Interviewer: The target is a bacterial lipocalin-like domain-containing protein: MKKKMLAATLLMGLLAACGGNSASIVGSWVEPVPGLEGQVQGIKMEEGGVASSVNMATLVYESWKQEGTKLILTGKSIGNGQTIEFVDTMDIKRLTADSLVLDNQGMEIRYAKQK

The starting binder is a nanobody of 117 residues: EVQLVESGGGLVQPGGSLRLSCVGSGRVFAGQIVGWYRQAPGQEPEFLARIFYRGRKDYADSVKGRFTISRDLAKSTVYLQMDYLKPEDTAVYYCNAEDYFGEDEAWGQGTQVTVSS

Here is the predicted structure of the unmutated complex.
Amino acid sequence: MKKKMLAATLLMGLLAACGGNSASIVGSWVEPVPGLEGQVQGIKMEEGGVASSVNMATLVYESWKQEGTKLILTGKSIGNGQTIEFVDTMDIKRLTADSLVLDNQGMEIRYAKQK
Amino acid sequence: EVQLVESGGGLVQPGGSLRLSCVGSGRVFAGQIVGWYRQAPGQEPEFLARIFYRGRKDYADSVKGRFTISRDLAKSTVYLQMDYLKPEDTAVYYCNAEDYFGEDEAWGQGTQVTVSS
């Protein structure tokens, strides 16, 4: 039943067995800022669903939720006197210990985990 | 220095479509947010849409469902596709680019859109 599926536990992915098949999305995920050498930007995702932005003043993440292969991000877009609240759903194309690739409506965004 | 040039404005009948282009020089769209605004005579500028370099798009409620912003990074061009145009869409349309730090900002010269029967 349901317990049997939980006992099979993603084949040991969730919490414990890191030989497990899943990586956590928790962490700071960054990409280079094009045209600005040495600068990065991105998303920090914390346990419990809190999100925040790395090195961005105009796109401010506030919360995250992972549902299967979907990442749901909420936050505010701020600029030119306009604040717009958003809820974005992205496809998780790749998630490893060091790499997060998201698909935003056909555009891939490749992040590395910041240490 | 960032330079922006709008094009694609013109006269169109109600219900028609236009596609505006905003072409940037140099490295204008790397790490920047590009937006479209419009201003009719005697009115305050109105935000319409913006696109972040990684593809996030924002729209004002007044144009959702009718206007679509898009980008071709290889051509350093941002587009505004405008469908189902109405006389109240008549205005000068401007593109704008600003960095993610909210500091540097560039504006184009504007392109006139006139929707008239």
């Amino acid at each position: 039943m349901k317990k049997k599926m939980l006992a099979a536990t993603l084949l040991m992915g969730l919490l414990a067995a890191c030989g497990g098949n899943s990586a956590s999305i928790v962490g700071s995920w960054v990409e280079p800022v094009p045209g600005l050498e040495g600068q990065v930007q991105g998303i920090k995702m914390e346990e419990g669903g809190v999100a925040s932005s790395v090195n961005m003043a105009t796109l401010v993440y506030e919360s995250w939720k992972q549902e299967g292969t979907k990442l749901i991000l909420t936050g505010k877009s701020i600029g030119n006197g306009q604040t717009i609240e958003f809820v974005d759903t992205m496809d998780i194309k790749r998630l490893t210990a060091d790499s997060l690739v998201l698909d935003n409506q056909g555009m891939e965004i490749r992040y590395a985990k910041q240490k | 220095e960032v330079q922006l040039v709008e094009s694609g404005g013109g006269l169109v009948q109600p219900g028609g479509s236009l596609r505006l282009s905003c072409v940037g020089s140099g490295r204008v769209f790397a790490g920047q947010i590009v937006g479209w605004y419009r201003q009719a005579p005697g009115q305050e500028p109105e935000f319409l849409a913006r696109i972040f370099y990684r593809g996030r798009k924002d729209y004002a409620d007044s144009v959702k469902g009718r206007f679509t912003i898009s980008r071709d990074l290889a051509k350093s061009t941002v587009y505004l596709q405008m469908d189902y145009l109405k006389p109240e869409d008549t205005a000068v349309y401007y593109c704008n680019a600003e960095d993610y730090f909210g500091e540097d900002e560039a504006w184009g010269q504007g392109t006139q859109v006139t929707v008239s029967s």

How does it sit on the target?

Designer: All structures and binding effects here are computed estimates, untested by experiment. Positions run sequentially along each chain, without antibody numbering.

The binder's CDR2 lies against the target's strands. Its R50 hydrogen-bonds to target S77 and the backbone of S77 and G79, while its D58 bonds to S77 and rests against I84. Binder F52 covers target T58 and L59, and binder Y53 bonds to target E31 and Q41. Binder R54 and R56 form salt bridges with target E31 and D88, respectively.

From CDR3, Y100 and F101 reach the target loop around N55 to A57. CDR1 touches target P34 and T58, and framework residues Y37 and F47 meet target N80 and Q82.

Interviewer: Would the binder bind better or worse after G to L at position 31 and D to S at position 99?

Designer: Worse, according to the prediction. Originally, G31 in CDR1 only grazes target P34, and D99 in CDR3 grazes target T58. The variant has no reliable placement on the target. Altered loop shapes could be responsible, but neither substitution can be singled out.

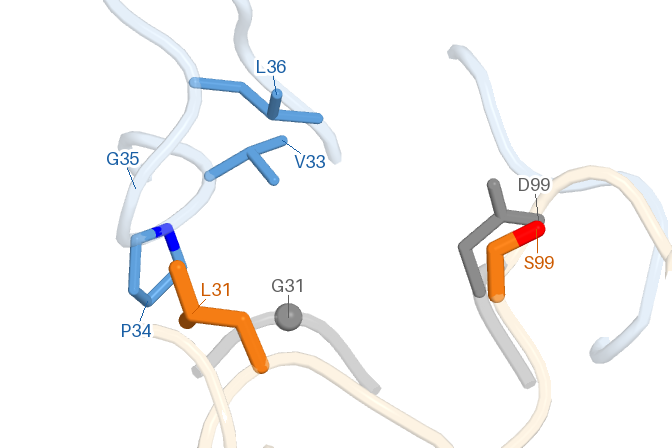
G to L at position 31 and D to S at position 99, overlaid on the earlier pose near target V33, P34 and L36, with old side chains gray, new ones orange and target residues blue. These views use one predicted model apiece and draw its polar contacts as dashes; the text goes by what most predictions agree on, which may be fewer bonds.

Interviewer: How does R to L at position 50 look for binding?

Designer: Poor; predicted binding deteriorates. Arginine donates hydrogen bonds to the target strand at S77 and G79, which leucine's hydrocarbon side chain cannot do. That loss may be why no dependable pose emerges.

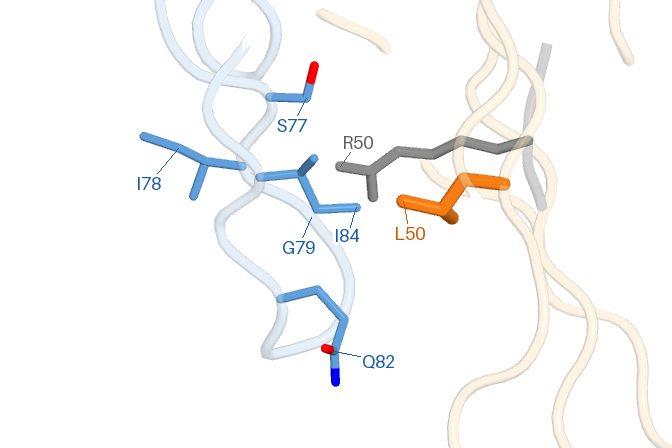
R to L at position 50, with target S77, G79 and Q82.

Interviewer: Is binding gained or reduced with Y to F at position 100?

Designer: Neither; it's predicted to be about unchanged. The ring still lies against target Q41, exchanging M56 for V33, and the backbone hydrogen bond to target A57 survives. The hydroxyl seems dispensable in this setting, though the working design keeps tyrosine.

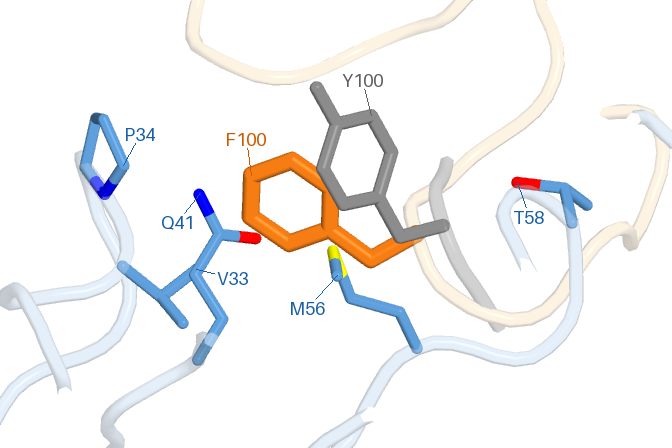
Y to F at position 100, with target V33, Q41 and M56.

Interviewer: Take D to K at position 58 with F to N at position 101. Does that variant retain, exceed or fall short of the working design's binding?

Designer: It's expected to fall short. Lysine reverses the charge beside target S77 and I84, and asparagine replaces a ring resting on target L36 and N55 with a small polar group. Either could hurt, and the pose is too uncertain to separate them.

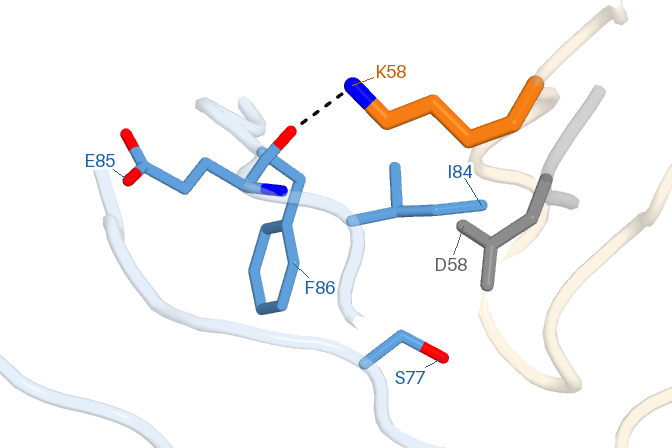
D to K at position 58, with target S77, I84 and F86.

Interviewer: Quick check on E to Y at position 105: gain, loss or wash?

Designer: A predicted wash. This CDR3 glutamate only brushes target N80, and tyrosine finds no lasting contact, so the ring apparently has little to work with. The starting sequence remains the working design.

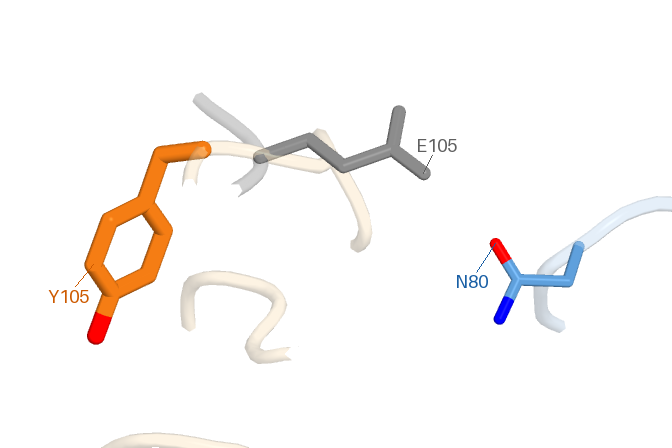
E to Y at position 105, with target N80.

Interviewer: What happens to binding if we go with G to P at position 31?

Designer: It improves in the model, and P31 joins the working design. Glycine skims target P34, whereas proline has no steady partner, so any benefit is probably indirect, perhaps from stiffening CDR1. Elsewhere, binder R50 gains contact with target G79 and a hydrogen bond to the Q82 backbone, and binder F47 reaches target N80. Binder Y100 leaves target M56.

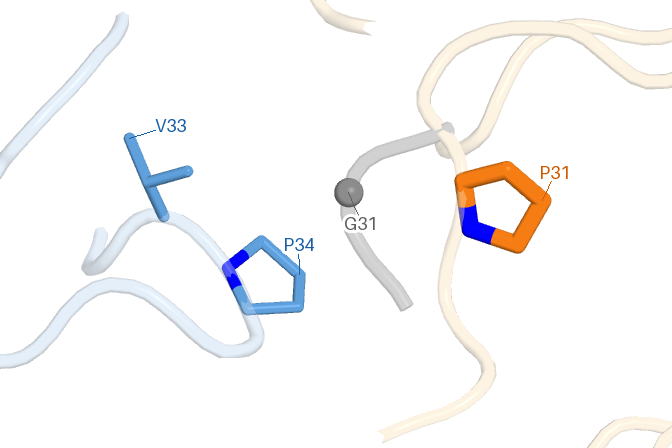
G to P at position 31, with target V33 and P34.

Interviewer: Would binding be better or worse after R to H at position 54 and R to L at position 56?

Designer: Far better, by prediction, and both are carried forward. H54 replaces the salt bridge to target E31 with a hydrogen bond, keeps contact with I109, adds L59, and bonds through its backbone to N104. L56 gives up the salt bridge to target D88 but lies against both D88 and F86. Binder Q32 also gains packing and a hydrogen bond with target T58, though a few contacts around target G79 and N80 go.

This largely hydrophobic patch may suit compact side chains better than long, charged arginines. The credit belongs to the pair.

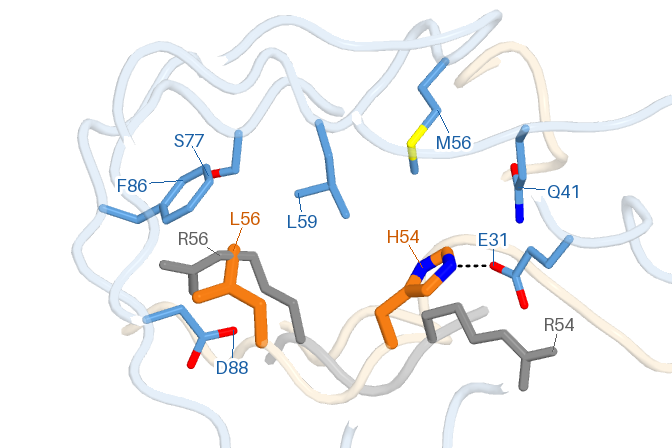
R to H at position 54 and R to L at position 56, with target E31, L59, F86 and D88.

Interviewer: How does F to I at position 101 look?

Designer: Very poor; modeled binding drops sharply. Phenylalanine leans on target L36, while isoleucine holds no steady contact. Binder Q32 also loses target T58, and a new bond from binder E98 to target N80 apparently doesn't compensate. Being hydrophobic seems insufficient here.

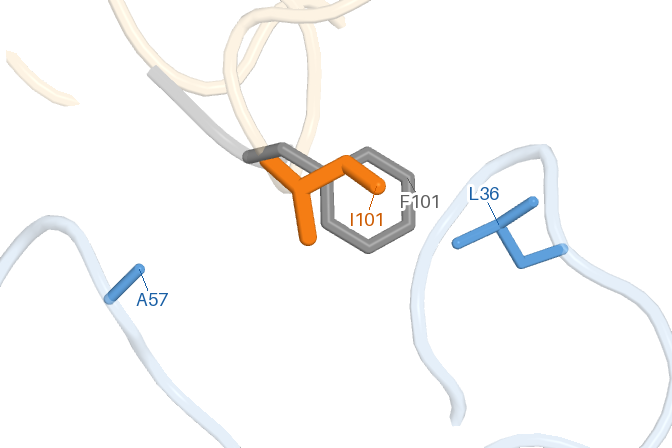
F to I at position 101, with target L36 and A57.

Interviewer: Is binding gained or reduced with R to K at position 50?

Designer: Greatly reduced, the prediction says, with no trustworthy pose. In the working design, arginine bonds to the target backbone at S77, G79 and Q82. Lysine keeps the charge but lacks the broad, flat guanidinium group, which suggests that hydrogen-bond geometry matters beyond charge.

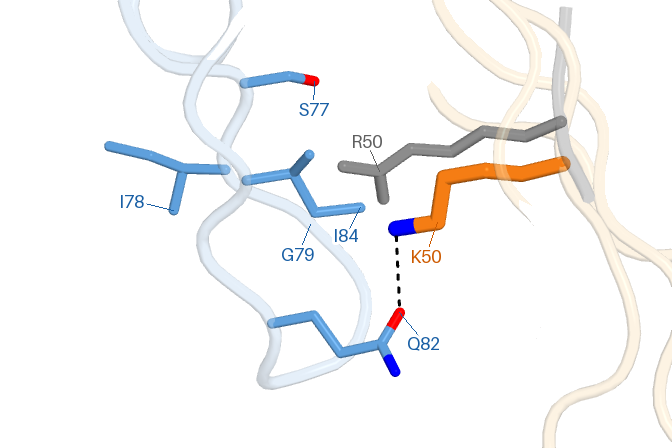
R to K at position 50, with target S77, G79 and Q82.

Interviewer: Does D to Y at position 58 retain, exceed or fall short of the working design's binding?

Designer: It falls far short in the model. Aspartate bonds to target S77 and touches I84. Tyrosine instead lies across target L59, S77 and F86 and bonds to D88. Meanwhile, binder R50 loses its bond to the target Q82 backbone, and binder Q32 loses target T58. The bulky ring may make its contacts at the expense of more useful ones.

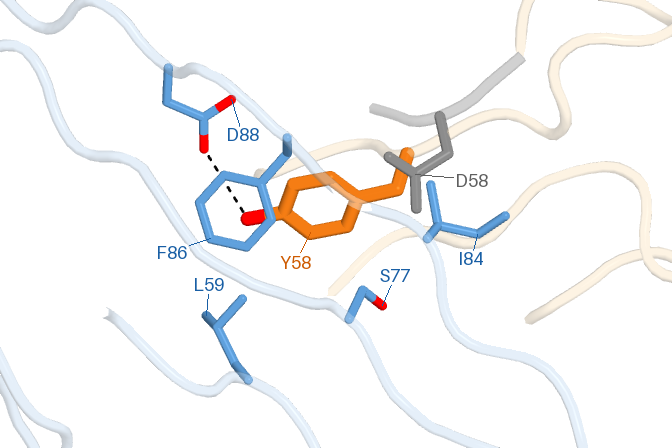
D to Y at position 58, with target L59, S77, F86 and D88.

Interviewer: R to D at position 50, together with Y to F at position 100: gain, loss or wash?

Designer: A large predicted loss, and the binder's placement becomes uncertain. Aspartate is short and negative, a poor partner for the target backbone oxygens that arginine reaches. Binder Y100 now hydrogen-bonds to target N55, so removing its hydroxyl could also cost something. The other position 50 variants make losing arginine a likely contributor.

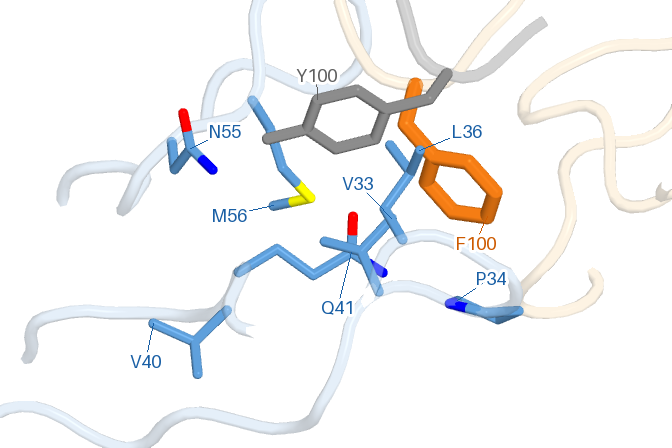
Y to F at position 100, with target V33, L36, Q41 and N55.

Interviewer: What happens with F to M at position 101?

Designer: Nothing much; computed binding is roughly unchanged, and F101 stays. Methionine rests on target A57 where phenylalanine touches L36. Binder Q32 and Y100 lose hydrogen bonds to target T58 and N55, while binder N96 gains one to target N80. A flexible, unbranched chain may fit where isoleucine struggles.

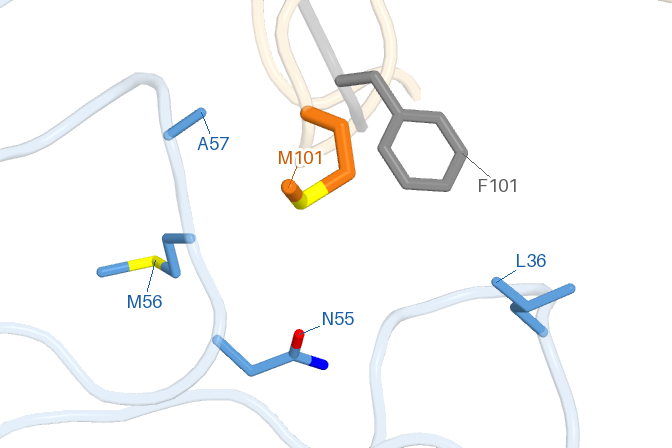
F to M at position 101, with target L36, N55 and A57.

Interviewer: Would the binder do better or worse after D to A at position 58 and Y to F at position 100?

Designer: Much worse, as modeled, with no convincing pose. Alanine cannot make aspartate's hydrogen bond to target S77, and phenylalanine lacks a hydroxyl to offer target N55. Y to F alone is neutral in the starting design, but the tyrosine has different contacts there, so alanine cannot take all the blame.

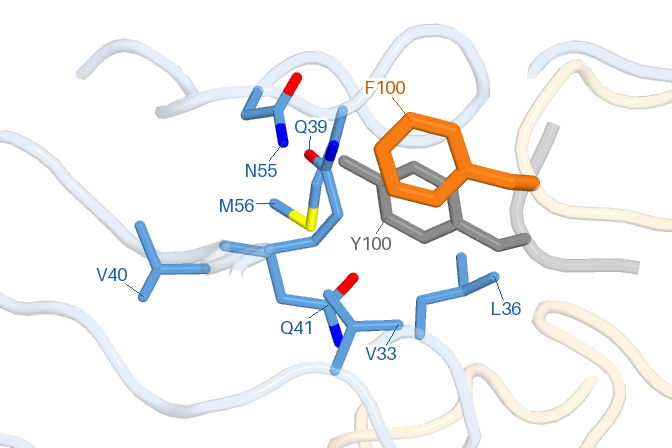
Y to F at position 100, with target V33, L36, Q41 and N55.

Interviewer: How does F to M at position 52 look for binding?

Designer: Very poor; predicted binding falls steeply. The CDR2 phenylalanine spans target T58, L59 and S77, and with methionine the binder finds no reliable position. A flat, rigid ring probably fills this surface in a way a flexible chain cannot.

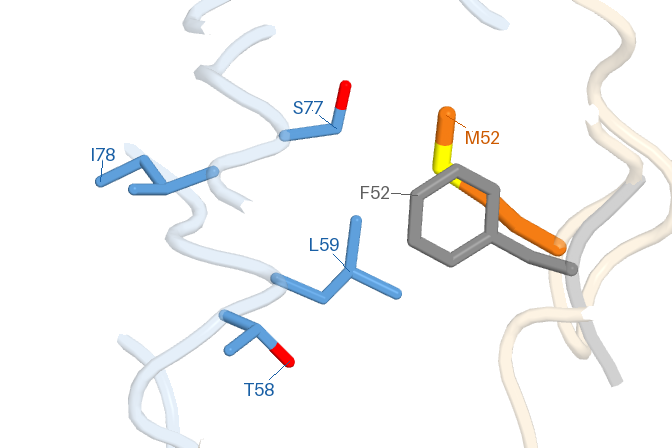
F to M at position 52, with target T58, L59 and S77.

Interviewer: Is binding gained or reduced with E to D at position 105?

Designer: Gained, in the prediction, so D105 enters the working design. The side chain shortens and keeps its charge, but neither version holds a target contact, so direct contacts don't explain the result. Elsewhere, binder R50 gains a hydrogen bond to target N80, binder F47 trades target I84 for N80, and framework L73 meets target M107. Binder Y100 loses its packing against target N55.

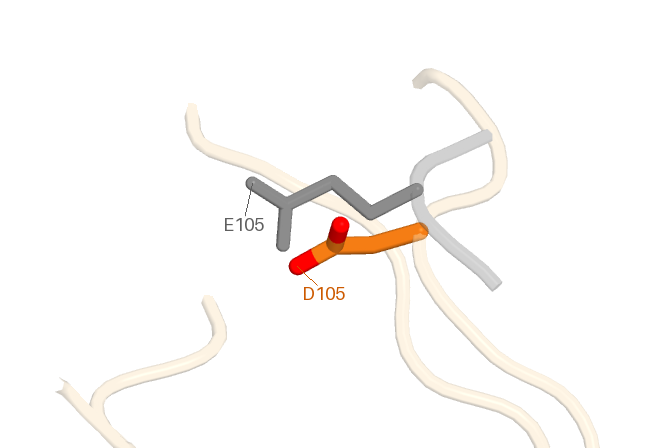
E to D at position 105, with no target residue near enough to be drawn.

Interviewer: Does G to L at position 55 retain, exceed or fall short of that design's binding?

Designer: It's predicted to fall far short. This CDR2 glycine sits just within reach of target D88 and N104. Leucine contacts target M56, L59, M90 and I109, but the binder shifts, separating its Q32 from target T58 and breaking its Y37 bond to target N80. The original pose seems to have no room for that bulk.

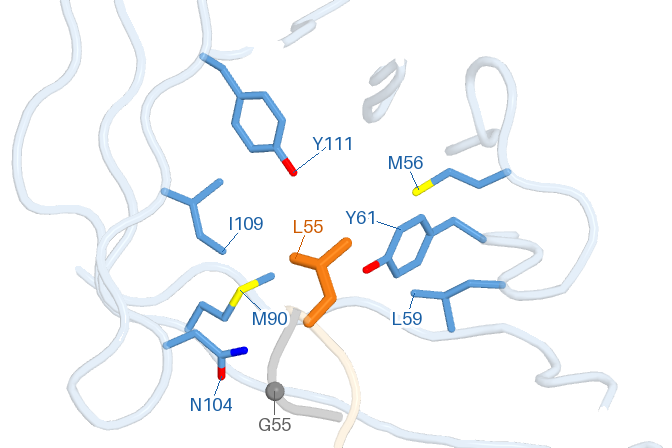
G to L at position 55, with target M56, L59, M90, N104 and I109.

Interviewer: Quick check on F to V at position 101: gain, loss or wash?

Designer: A heavy loss in the model. Here both residues only graze target A57 and T58, so local contacts say little. Binder Q32 loses target T58, and binder Y100 loses its bond to the target N55 backbone. Valine, like isoleucine, branches next to the backbone, which may disturb CDR3 in a way methionine doesn't.

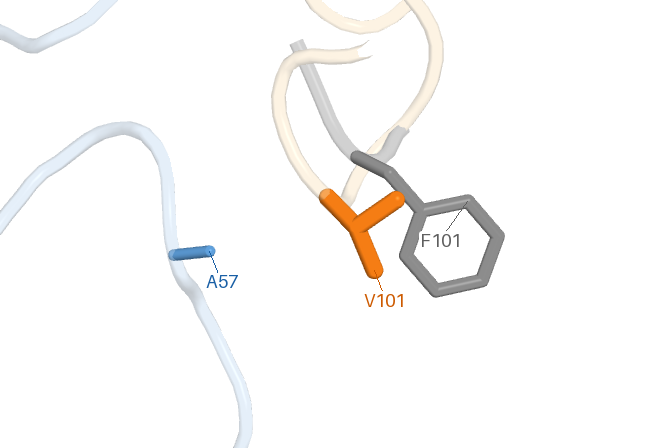
F to V at position 101, with target A57.

Interviewer: What happens to binding if we go with F to Y at position 52?

Designer: It's expected to get much weaker. Tyrosine keeps target L59 and S77 and adds a hydrogen bond to S77, but loses T58. Binder Q32 moves from target T58 to Q41, and binder F47 leaves target N80. Accommodating the hydroxyl may displace the ring, at a serine already served by binder R50 and D58.

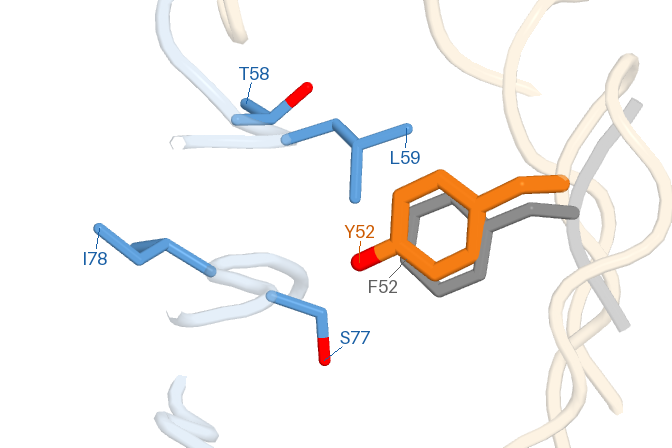
F to Y at position 52, with target T58, L59 and S77.

Interviewer: Which design comes out best overall?

Designer: The one carrying G to P at position 31, R to H at position 54, R to L at position 56 and E to D at position 105. It is predicted to bind far better than the start, with a confidently modeled interface.

Its sequence is: EVQLVESGGGLVQPGGSLRLSCVGSGRVFAPQIVGWYRQAPGQEPEFLARIFYHGLKDYADSVKGRFTISRDLAKSTVYLQMDYLKPEDTAVYYCNAEDYFGEDDAWGQGTQVTVSS

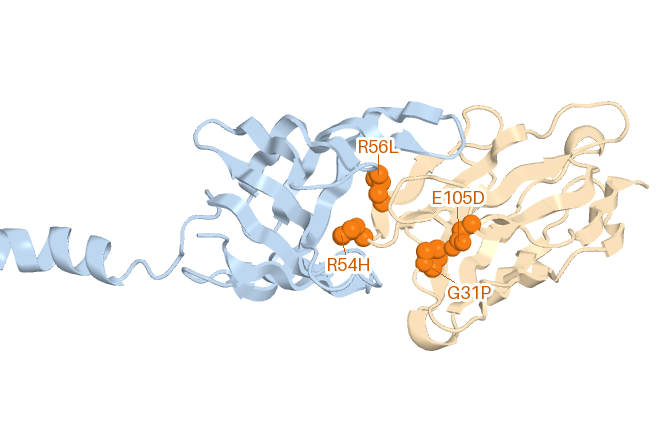
The whole final complex, with the target pale blue, the binder pale orange and the side chains that differ from the start as orange spheres.

Interviewer: So what does this target want from a binder?

Designer: The predictions favor a closely fitted CDR2. That means arginine at 50 to hydrogen-bond along the target's S77 to Q82 stretch, phenylalanine at 52 over target T58 and L59, glycine at 55, and aspartate at 58 beside target S77. Histidine at 54 and leucine at 56, as a pair, are preferred to arginines against target E31, I109 and F86.

Around that core, binder Y37, F47, N96 and E98 gather at target N80, binder Q32 and I33 meet target T58, and binder Y100 lies on target V33 and L36 while bonding to N55. Position 101 takes phenylalanine or methionine. Proline at 31 and aspartate at 105 appear to help indirectly.

The predictions argue against replacing R50, even with lysine, against methionine or tyrosine at 52, and against valine or isoleucine at 101. They also disfavor bulk at 55 or 58, where new contacts come with the loss of established ones.